Side-chain replacements in a nanobody against a CHY-type domain protein

The surface covered by this nanobody, on a CHY-type domain-containing protein from the Terrabacteria group, was made mostly of loops. One stretch offered a proline and exposed backbone, another mixed hydrophobic side chains with a glutamate, and nearby helices contributed positively charged arginines.

Target sequence: MSIVPDDRPRVLGPVVDDMTRCVHYQGPTDIIAIRFACCGEYYPCHRCHEETVKHATQQWAAHERDRRAILCGACGHELTIAEYFAATACPRCSALFNERCALHREHYFQLDRS

Starting nanobody sequence: EVQLVESGGGLVQPGGSLTLSCAASGFTFSDNPFAWYRQAPGKKRELVAGILSSGITGYMDSVKGRFTISRDNAKNSVYLQMNSLRAEDTAVYYCATDLELYDDDEETYRMLWGQGTLVTVSS

Predicted structure:
Amino acid sequence: MSIVPDDRPRVLGPVVDDMTRCVHYQGPTDIIAIRFACCGEYYPCHRCHEETVKHATQQWAAHERDRRAILCGACGHELTIAEYFAATACPRCSALFNERCALHREHYFQLDRS
Amino acid sequence: EVQLVESGGGLVQPGGSLTLSCAASGFTFSDNPFAWYRQAPGKKRELVAGILSSGITGYMDSVKGRFTISRDNAKNSVYLQMNSLRAEDTAVYYCATDLELYDDDEETYRMLWGQGTLVTVSS
């Protein structure tokens, strides 16, 4: 029996494994999915979302950082945006997050200028 | 040639220790994160431990306190020190990293795996 609950959020787009890796990013630390403000659905990355949907991408606003929008693919824990910005690893299971993810935050989240 | 080669697996009694090694070649070792995964018979491959290029480490709860991941940039190697081994640690252990496939307009990364090394914990 799996120790991760079966009721974890579904992840859309071209996913390649149960840790939410996708066709674009398949490294050992590529284990998160992002819930998009525009549709409320989880995708592994902005490219997965772009390729799947027809609507424009919307960022989470800077005042919405208490919203849960990051899924750890290793254990199914959902992080708030604030928790994710402060983390190098999942706070529940300690799986490491990709250290390059900070370079891509503006695809998903407004930073300073809202 | 770009590759990862694991070694150090074997048969060990419960409570024993093993050190696994992962030798990397054909790419710039110091820029890459590494992880150890394992796959027991009939089960999915699962994350065990990881180490970032910065040296930050992370461990799954099942191995925390018993296993230690480390890297030696001078030897282009990653290690997994496994102590207090239990029967449930029996698995093929794989070292993994990522490689960039494209260097133009789109960055795509794939997992590079080693061939694996078998660890059997049995009395």

Every structure and binding effect described here was predicted by computation rather than measured. Residues are numbered sequentially along each chain, without an antibody numbering scheme. The binder initially met the target through CDR2, CDR3 and several framework residues. Each design made one replacement in the template, meaning the best design up to that point.

Design 1. T57G removed the side chain of Thr57 in the binder's CDR2, which only grazed the target's Leu96. For predicted binding, the replacement was harmful, and the template was kept. Gly57 still grazed Leu96, but in the binder's framework Tyr37 lost its hydrogen bond to the backbone of target Pro28, and Met60 lost its packing against target Cys93. A more flexible CDR2 may have shifted how the nanobody sat.

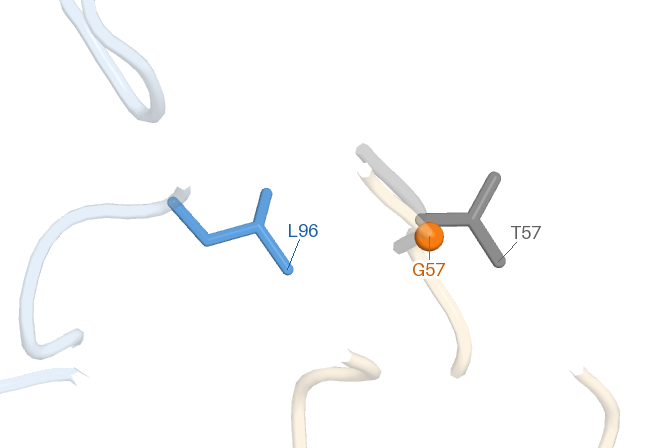
T57G near target Leu96, with the old side chain in gray, the new residue in orange and the target's residues in blue. Each close-up shows one of several predicted models, with close polar atoms joined by dashes; the text follows the consensus of the predictions, so the two can differ.

Design 2. T97I put isoleucine in place of the binder's Thr97, a CDR3 residue in faint contact with target Pro28. It was expected to lower affinity sharply and was set aside. The nanobody could no longer be placed reliably on the target. The faint contact did not explain so large a loss, though extra bulk at the base of CDR3 might have disturbed the loop.

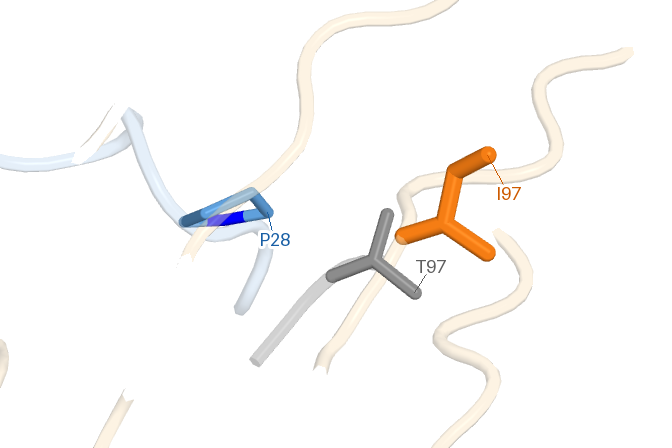
T97I shown with target Pro28.

Design 3. I56M exchanged the branched Ile56 of CDR2, which brushed target Thr88 and Leu96, for a longer, more flexible methionine. Taken alone, this variant was predicted to bind far less tightly than the template and was dropped. No dependable bound arrangement emerged. Isoleucine may have helped to shape CDR2, since its slight target contacts offered little explanation.

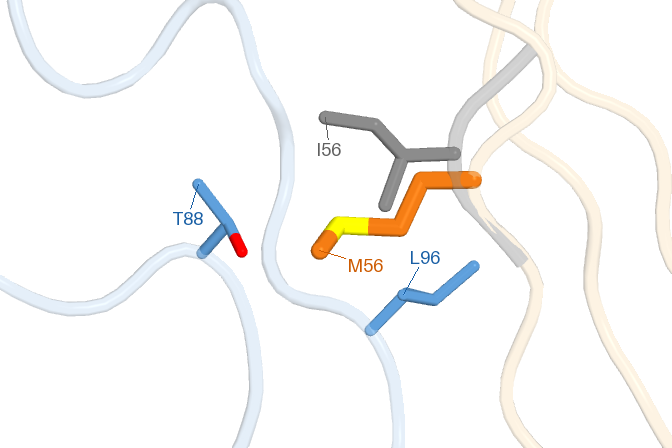
I56M shown with target Thr88 and Leu96.

Design 4. D98L removed the charge of Asp98 in CDR3, which lay against target Gly27 and Pro28 and formed a salt bridge with Arg100, close to the target's like-charged Asp30. Had it been adopted, the target would have been held much more weakly, according to the prediction. The modelled complex became uncertain. Losing the salt bridge probably cost more than any relief from repulsion by Asp30 could repay.

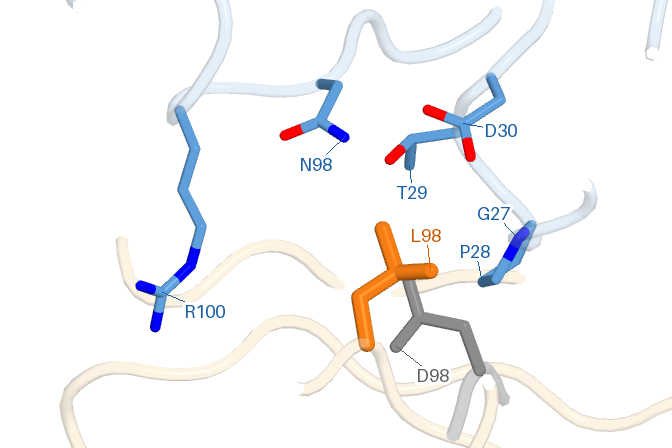
D98L among target Gly27, Pro28, Asp30 and Arg100.

Design 5. I51F introduced an aromatic ring at Ile51 of CDR2, a residue with only marginal contact to target Leu96. The computed effect on binding was very harmful, and isoleucine stayed. The variant had no trustworthy position on the target. This position usually points into a nanobody's own core, so the ring may have crowded the support beneath CDR2.

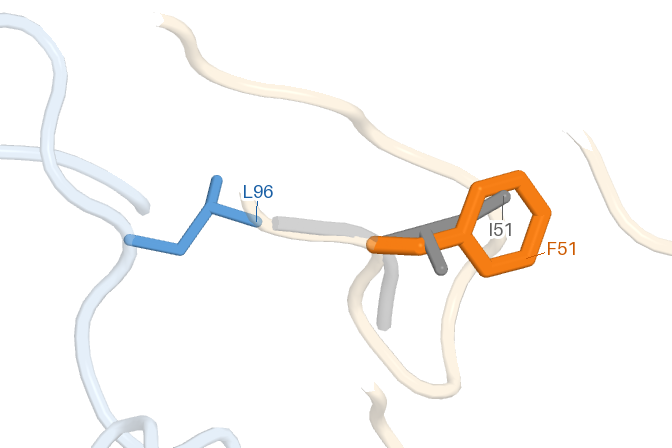
I51F overlaid on the template's pose, with target Leu96.

Design 6. M111I altered Met111 of CDR3, which rested against target Arg21, Gln26, Gly27 and Pro28 and shared a backbone hydrogen bond with Gln26. The replacement was expected to reduce affinity greatly and was not kept. Its new contacts could not be assigned with confidence. Isoleucine is shorter and branches next to the backbone, so it probably could not lie along this target loop as methionine had.

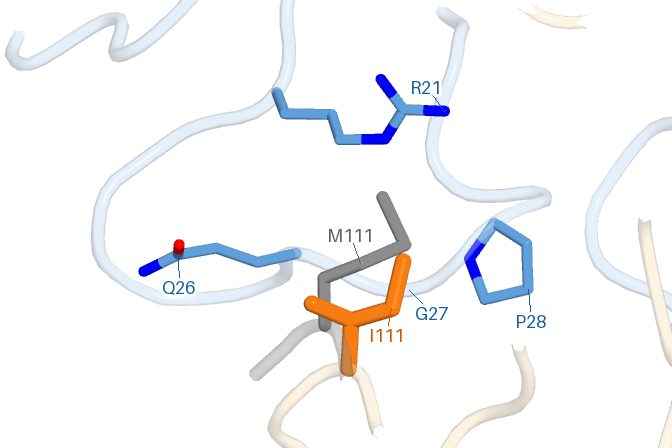
M111I beside target Arg21, Gln26, Gly27 and Pro28.

Design 7. D98Y placed a tyrosine at the binder's Asp98, the salt-bridge partner of target Arg100 and neighbour of Gly27 and Pro28. On its own, the variant was predicted to bind much less tightly than the template, so aspartate remained. As with leucine, no reliable complex was obtained. Both replacements removed the charge and added bulk, which suggested that the site suited a small acidic residue, without separating the two effects.

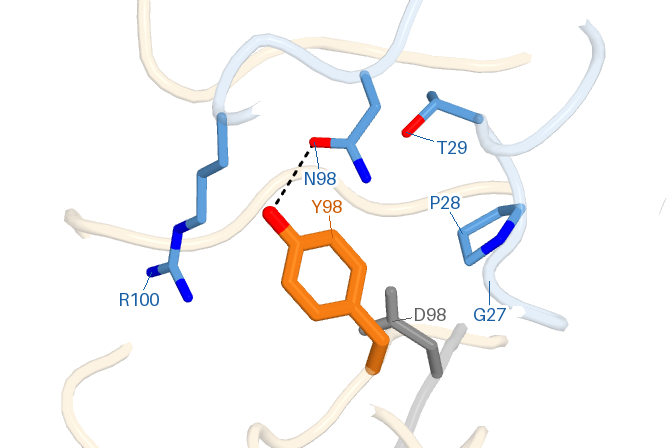
D98Y among target Gly27, Pro28, Thr29, Asn98 and Arg100.

Design 8. Y109Q took the ring from Tyr109 of CDR3, which leaned on target Tyr25 and Arg100 while its backbone hydrogen-bonded to those of His24 and Gln26. With this replacement, the modelled hold on the target was far weaker, and the template stood. The binding geometry was left unresolved. Glutamine has the same backbone groups, but the ring's packing may have been needed to keep them aligned with the target.

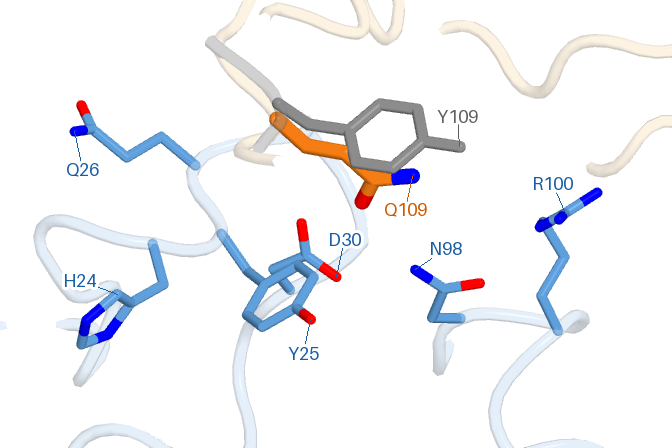
Y109Q beside target His24, Tyr25, Gln26 and Arg100.

Design 9. S54G trimmed away the side chain of Ser54 in CDR2, which made only glancing contact with target Glu99. For predicted binding, it was beneficial, and this design became the template. Gly54 touched Glu99 just as lightly, so the contacts did not explain the gain. Glycine tolerates backbone angles that other residues resist and may have eased the CDR2 turn.

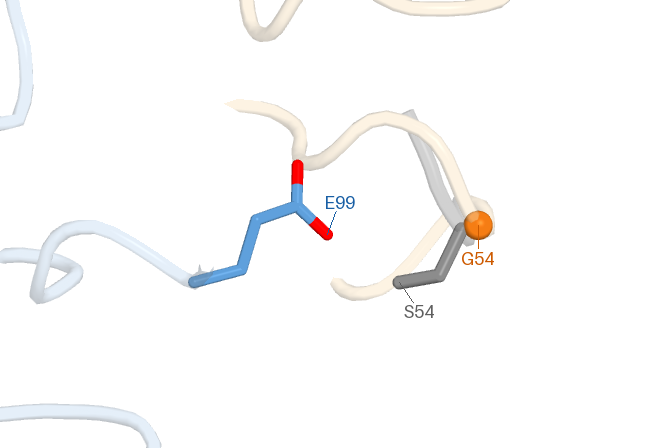
S54G shown with target Glu99.

Design 10. D103T substituted a neutral threonine for Asp103 of CDR3, which had no persistent contact with the target. It was expected to lower affinity and was not carried forward. Thr103 found no lasting partner either. Any cause was probably indirect, such as a change in loop shape or weaker long-range attraction to the target's arginines.

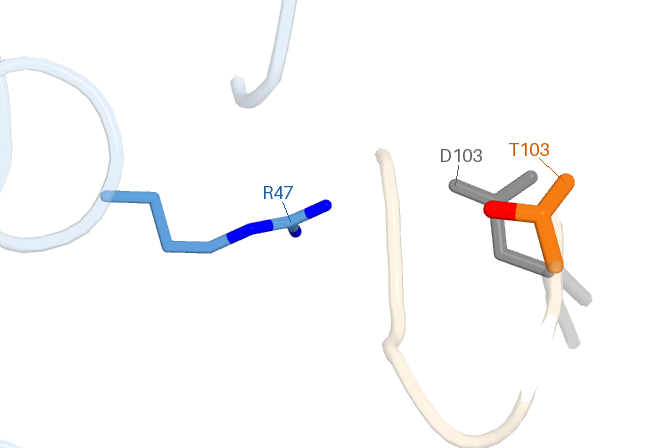
D103T shown with target Arg47.

Design 11. T108D added a negative charge at Thr108 of CDR3, which sat against target His24. By itself, the change was predicted to make binding far weaker than in the template, and it was discarded. No convincing placement of the binder remained. Aspartate may have packed poorly on the histidine, or unsettled a stretch of CDR3 already crowded with acidic residues.

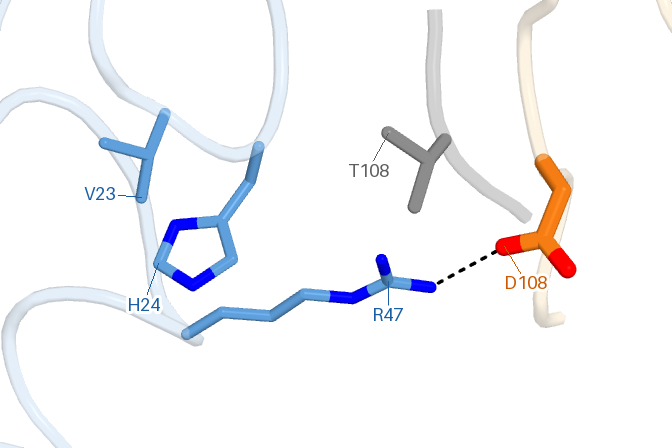
T108D beside target Val23, His24 and Arg47.

Design 12. L52H brought a polar ring to CDR2 in place of Leu52, which nestled against target Leu96 and Glu99. The target was predicted to be held more tightly, and L52H joined S54G in the template. His52 kept that packing and added a hydrogen bond to the backbone of target Phe97. Elsewhere, binder Tyr37 gained packing on target Pro28, and binder Thr108 a hydrogen bond to target Arg47. Histidine probably helped by filling the same space while satisfying a backbone group that leucine could not.

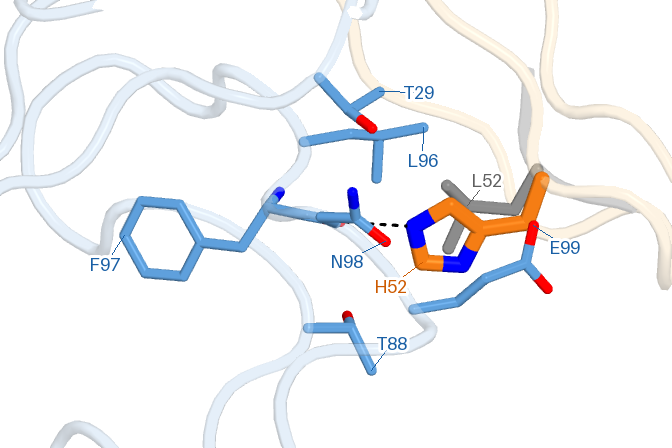
L52H among target Leu96, Phe97, Asn98 and Glu99.

Design 13. Y59T shortened Tyr59 of CDR2, which skimmed target Cys93 and Ser94. The computed effect on binding was favorable, so the template now carried L52H/S54G/Y59T. Thr59 remained at the fringe of the same residues, and no new contact accounted for the improvement. Threonine is well suited to beta strands, so the benefit may have arisen within the nanobody.

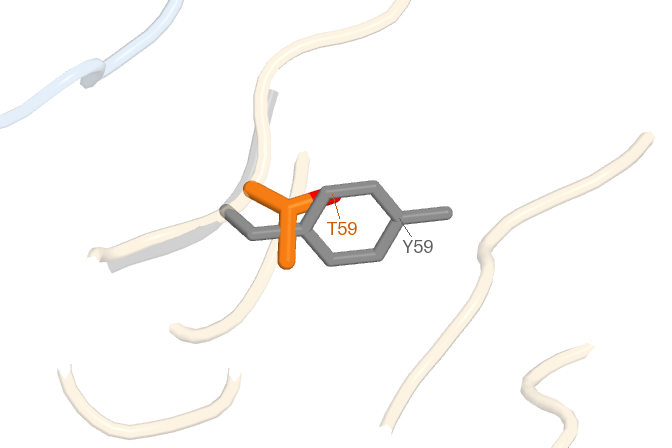
Y59T, with no target residue near enough to be drawn.

Design 14. T108Y enlarged the binder's Thr108, which by now both lay against target His24 and hydrogen-bonded to Arg47. It was expected to leave affinity about the same, and the template kept threonine. Tyr108 preserved both interactions and also packed against Arg47, with no evident benefit. Set beside T108D, this suggested that the position tolerated extra size more readily than a negative charge.

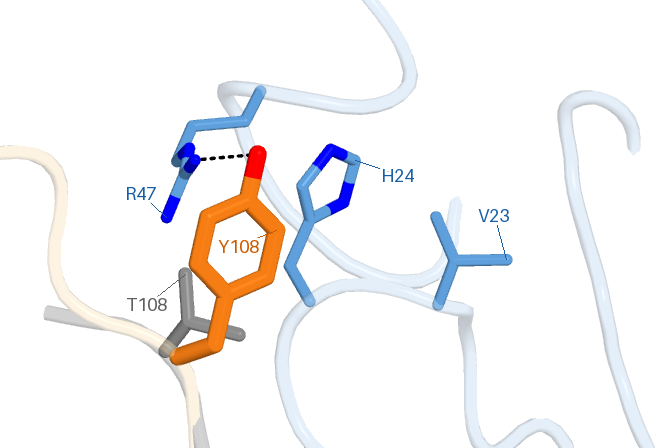
T108Y beside target Val23, His24 and Arg47.

Design 15. Y109H offered a smaller ring in place of the binder's Tyr109, which contacted target Tyr25 and Arg100 and paired with the backbone of His24 and Gln26. Taken alone, the variant was predicted to bind less tightly than the template and was passed over. His109 retained the backbone bonds and Tyr25 but lost Arg100. Binder Tyr37 and Asp98 also lost their packing on target Pro28, as did binder Thr108 on target His24. The smaller ring apparently seated CDR3 less fully.

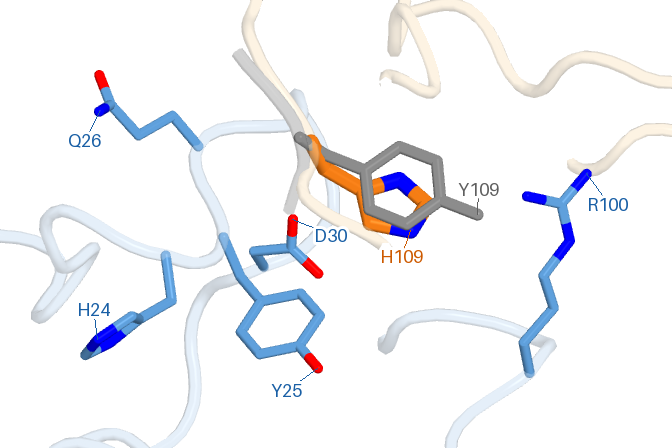
Y109H beside target His24, Tyr25, Gln26 and Arg100.

Design 16. Y109R put a positive charge where the same tyrosine ring met target Tyr25 and Arg100. Had it been adopted, the predicted grip on the target would have been much weaker. Arg109 kept the backbone bonds and the Tyr25 contact, and it formed a salt bridge with target Asp30, but it also came close to the like-charged Arg100. That repulsion and the loss of aromatic packing likely outweighed the new bridge.

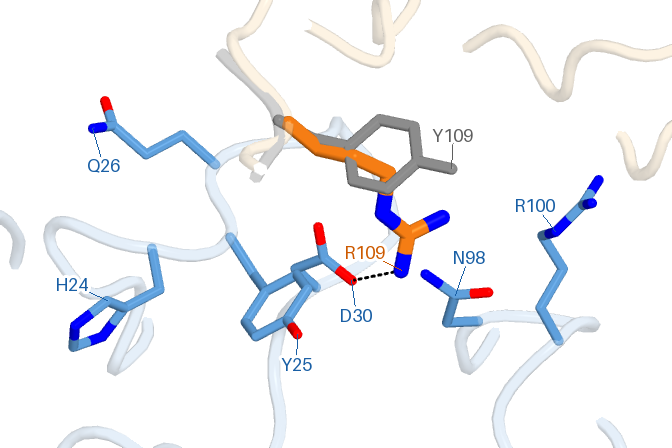
Y109R beside target Tyr25, Asp30 and Arg100.

Design 17. H52V replaced the binder's His52, which pressed on target Leu96 and Glu99 and bonded to the Phe97 backbone, with a small branched residue. For modelled binding, it was severely harmful, and histidine was retained. Val52 still reached Leu96 and Glu99 but could not make the hydrogen bond. Binder Tyr37 lost both its bond and its packing with target Pro28, and binder Ile56 its packing with target Thr88. Position 52 therefore seemed to influence the fit well beyond its own neighbours.

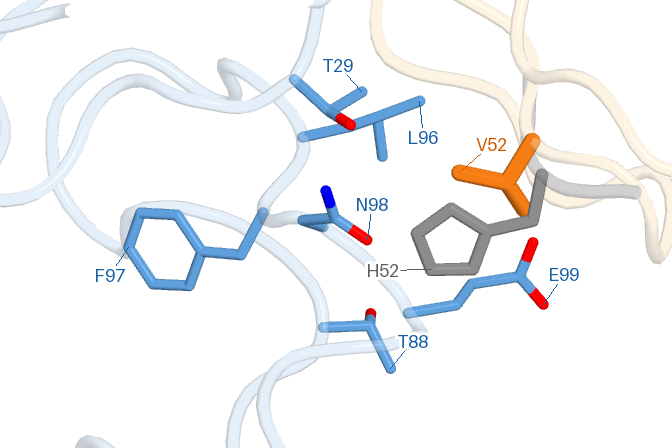
H52V among target Thr88, Leu96, Phe97 and Glu99.

Design 18. G58F added a large ring at Gly58 of CDR2, which lay just within reach of target Ser94 and Leu96. It was expected to lower affinity steeply, and the template was unchanged. The bound arrangement was too uncertain to interpret. There may have been no room for phenylalanine where this part of the binder passed the target loop.

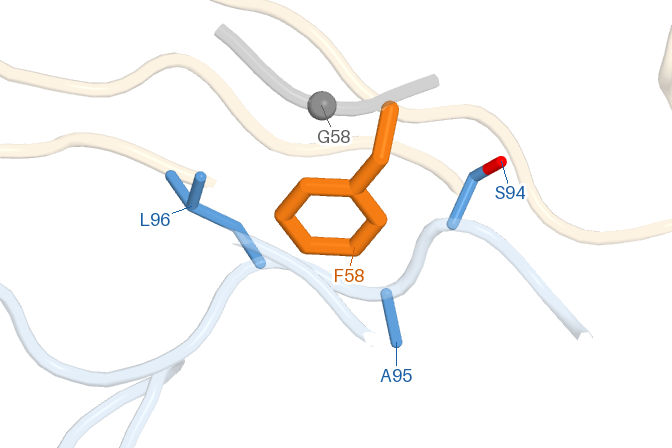
G58F beside target Ser94, Ala95 and Leu96.

The best design overall was design 13, carrying L52H/S54G/Y59T, and it was predicted to bind far better than the starting nanobody. All of its replacements lay in CDR2, and its interface was modelled with confidence.

Final nanobody sequence: EVQLVESGGGLVQPGGSLTLSCAASGFTFSDNPFAWYRQAPGKKRELVAGIHSGGITGTMDSVKGRFTISRDNAKNSVYLQMNSLRAEDTAVYYCATDLELYDDDEETYRMLWGQGTLVTVSS

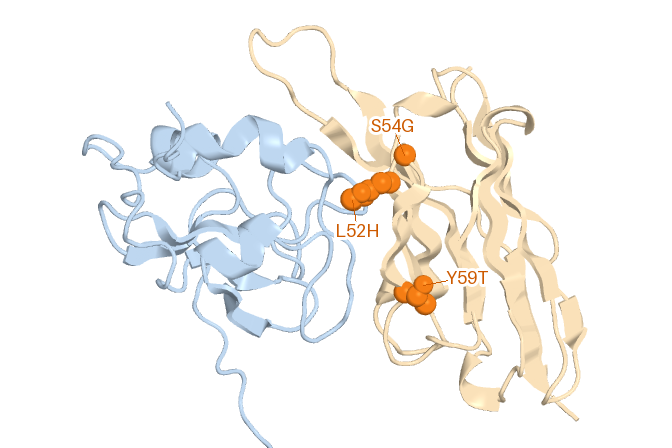
The whole final complex, with the target in pale blue, the binder in pale orange and the side chains changed by L52H/S54G/Y59T as orange spheres.

Taken together, the predictions favored a CDR3 that paired its backbone with target His24 and Gln26, supported by a small acid at binder position 98 facing target Arg100, a tyrosine ring at 109 and a flexible methionine at 111. Position 108 accepted threonine or tyrosine, both neutral and able to hydrogen-bond to target Arg47. In CDR2 they favored histidine at 52, which combined packing with a bond to the target's Phe97 backbone, along with the smaller Gly54 and Thr59.

Other modelled contacts were never tested by replacement. Binder Tyr37, Leu47 and Met60 supplied framework packing, while binder Lys44 and Glu106 formed salt bridges with target Asp18 and Arg47, respectively. Binder Ser53 hydrogen-bonded to target Glu99, binder Asp61 and Lys64 to target Ser94, and binder Glu107 to target Arg47 and His104.

The predictions disfavored bulky neutral residues at binder position 98, aspartate at 108, a smaller, non-aromatic or positive side chain at 109, and the beta-branched replacements tried at 52 and 111. They also favored keeping the binder's Ile51, Ile56, Thr57, Gly58, Thr97 and Asp103, where having little contact with the target had not made a residue safe to replace.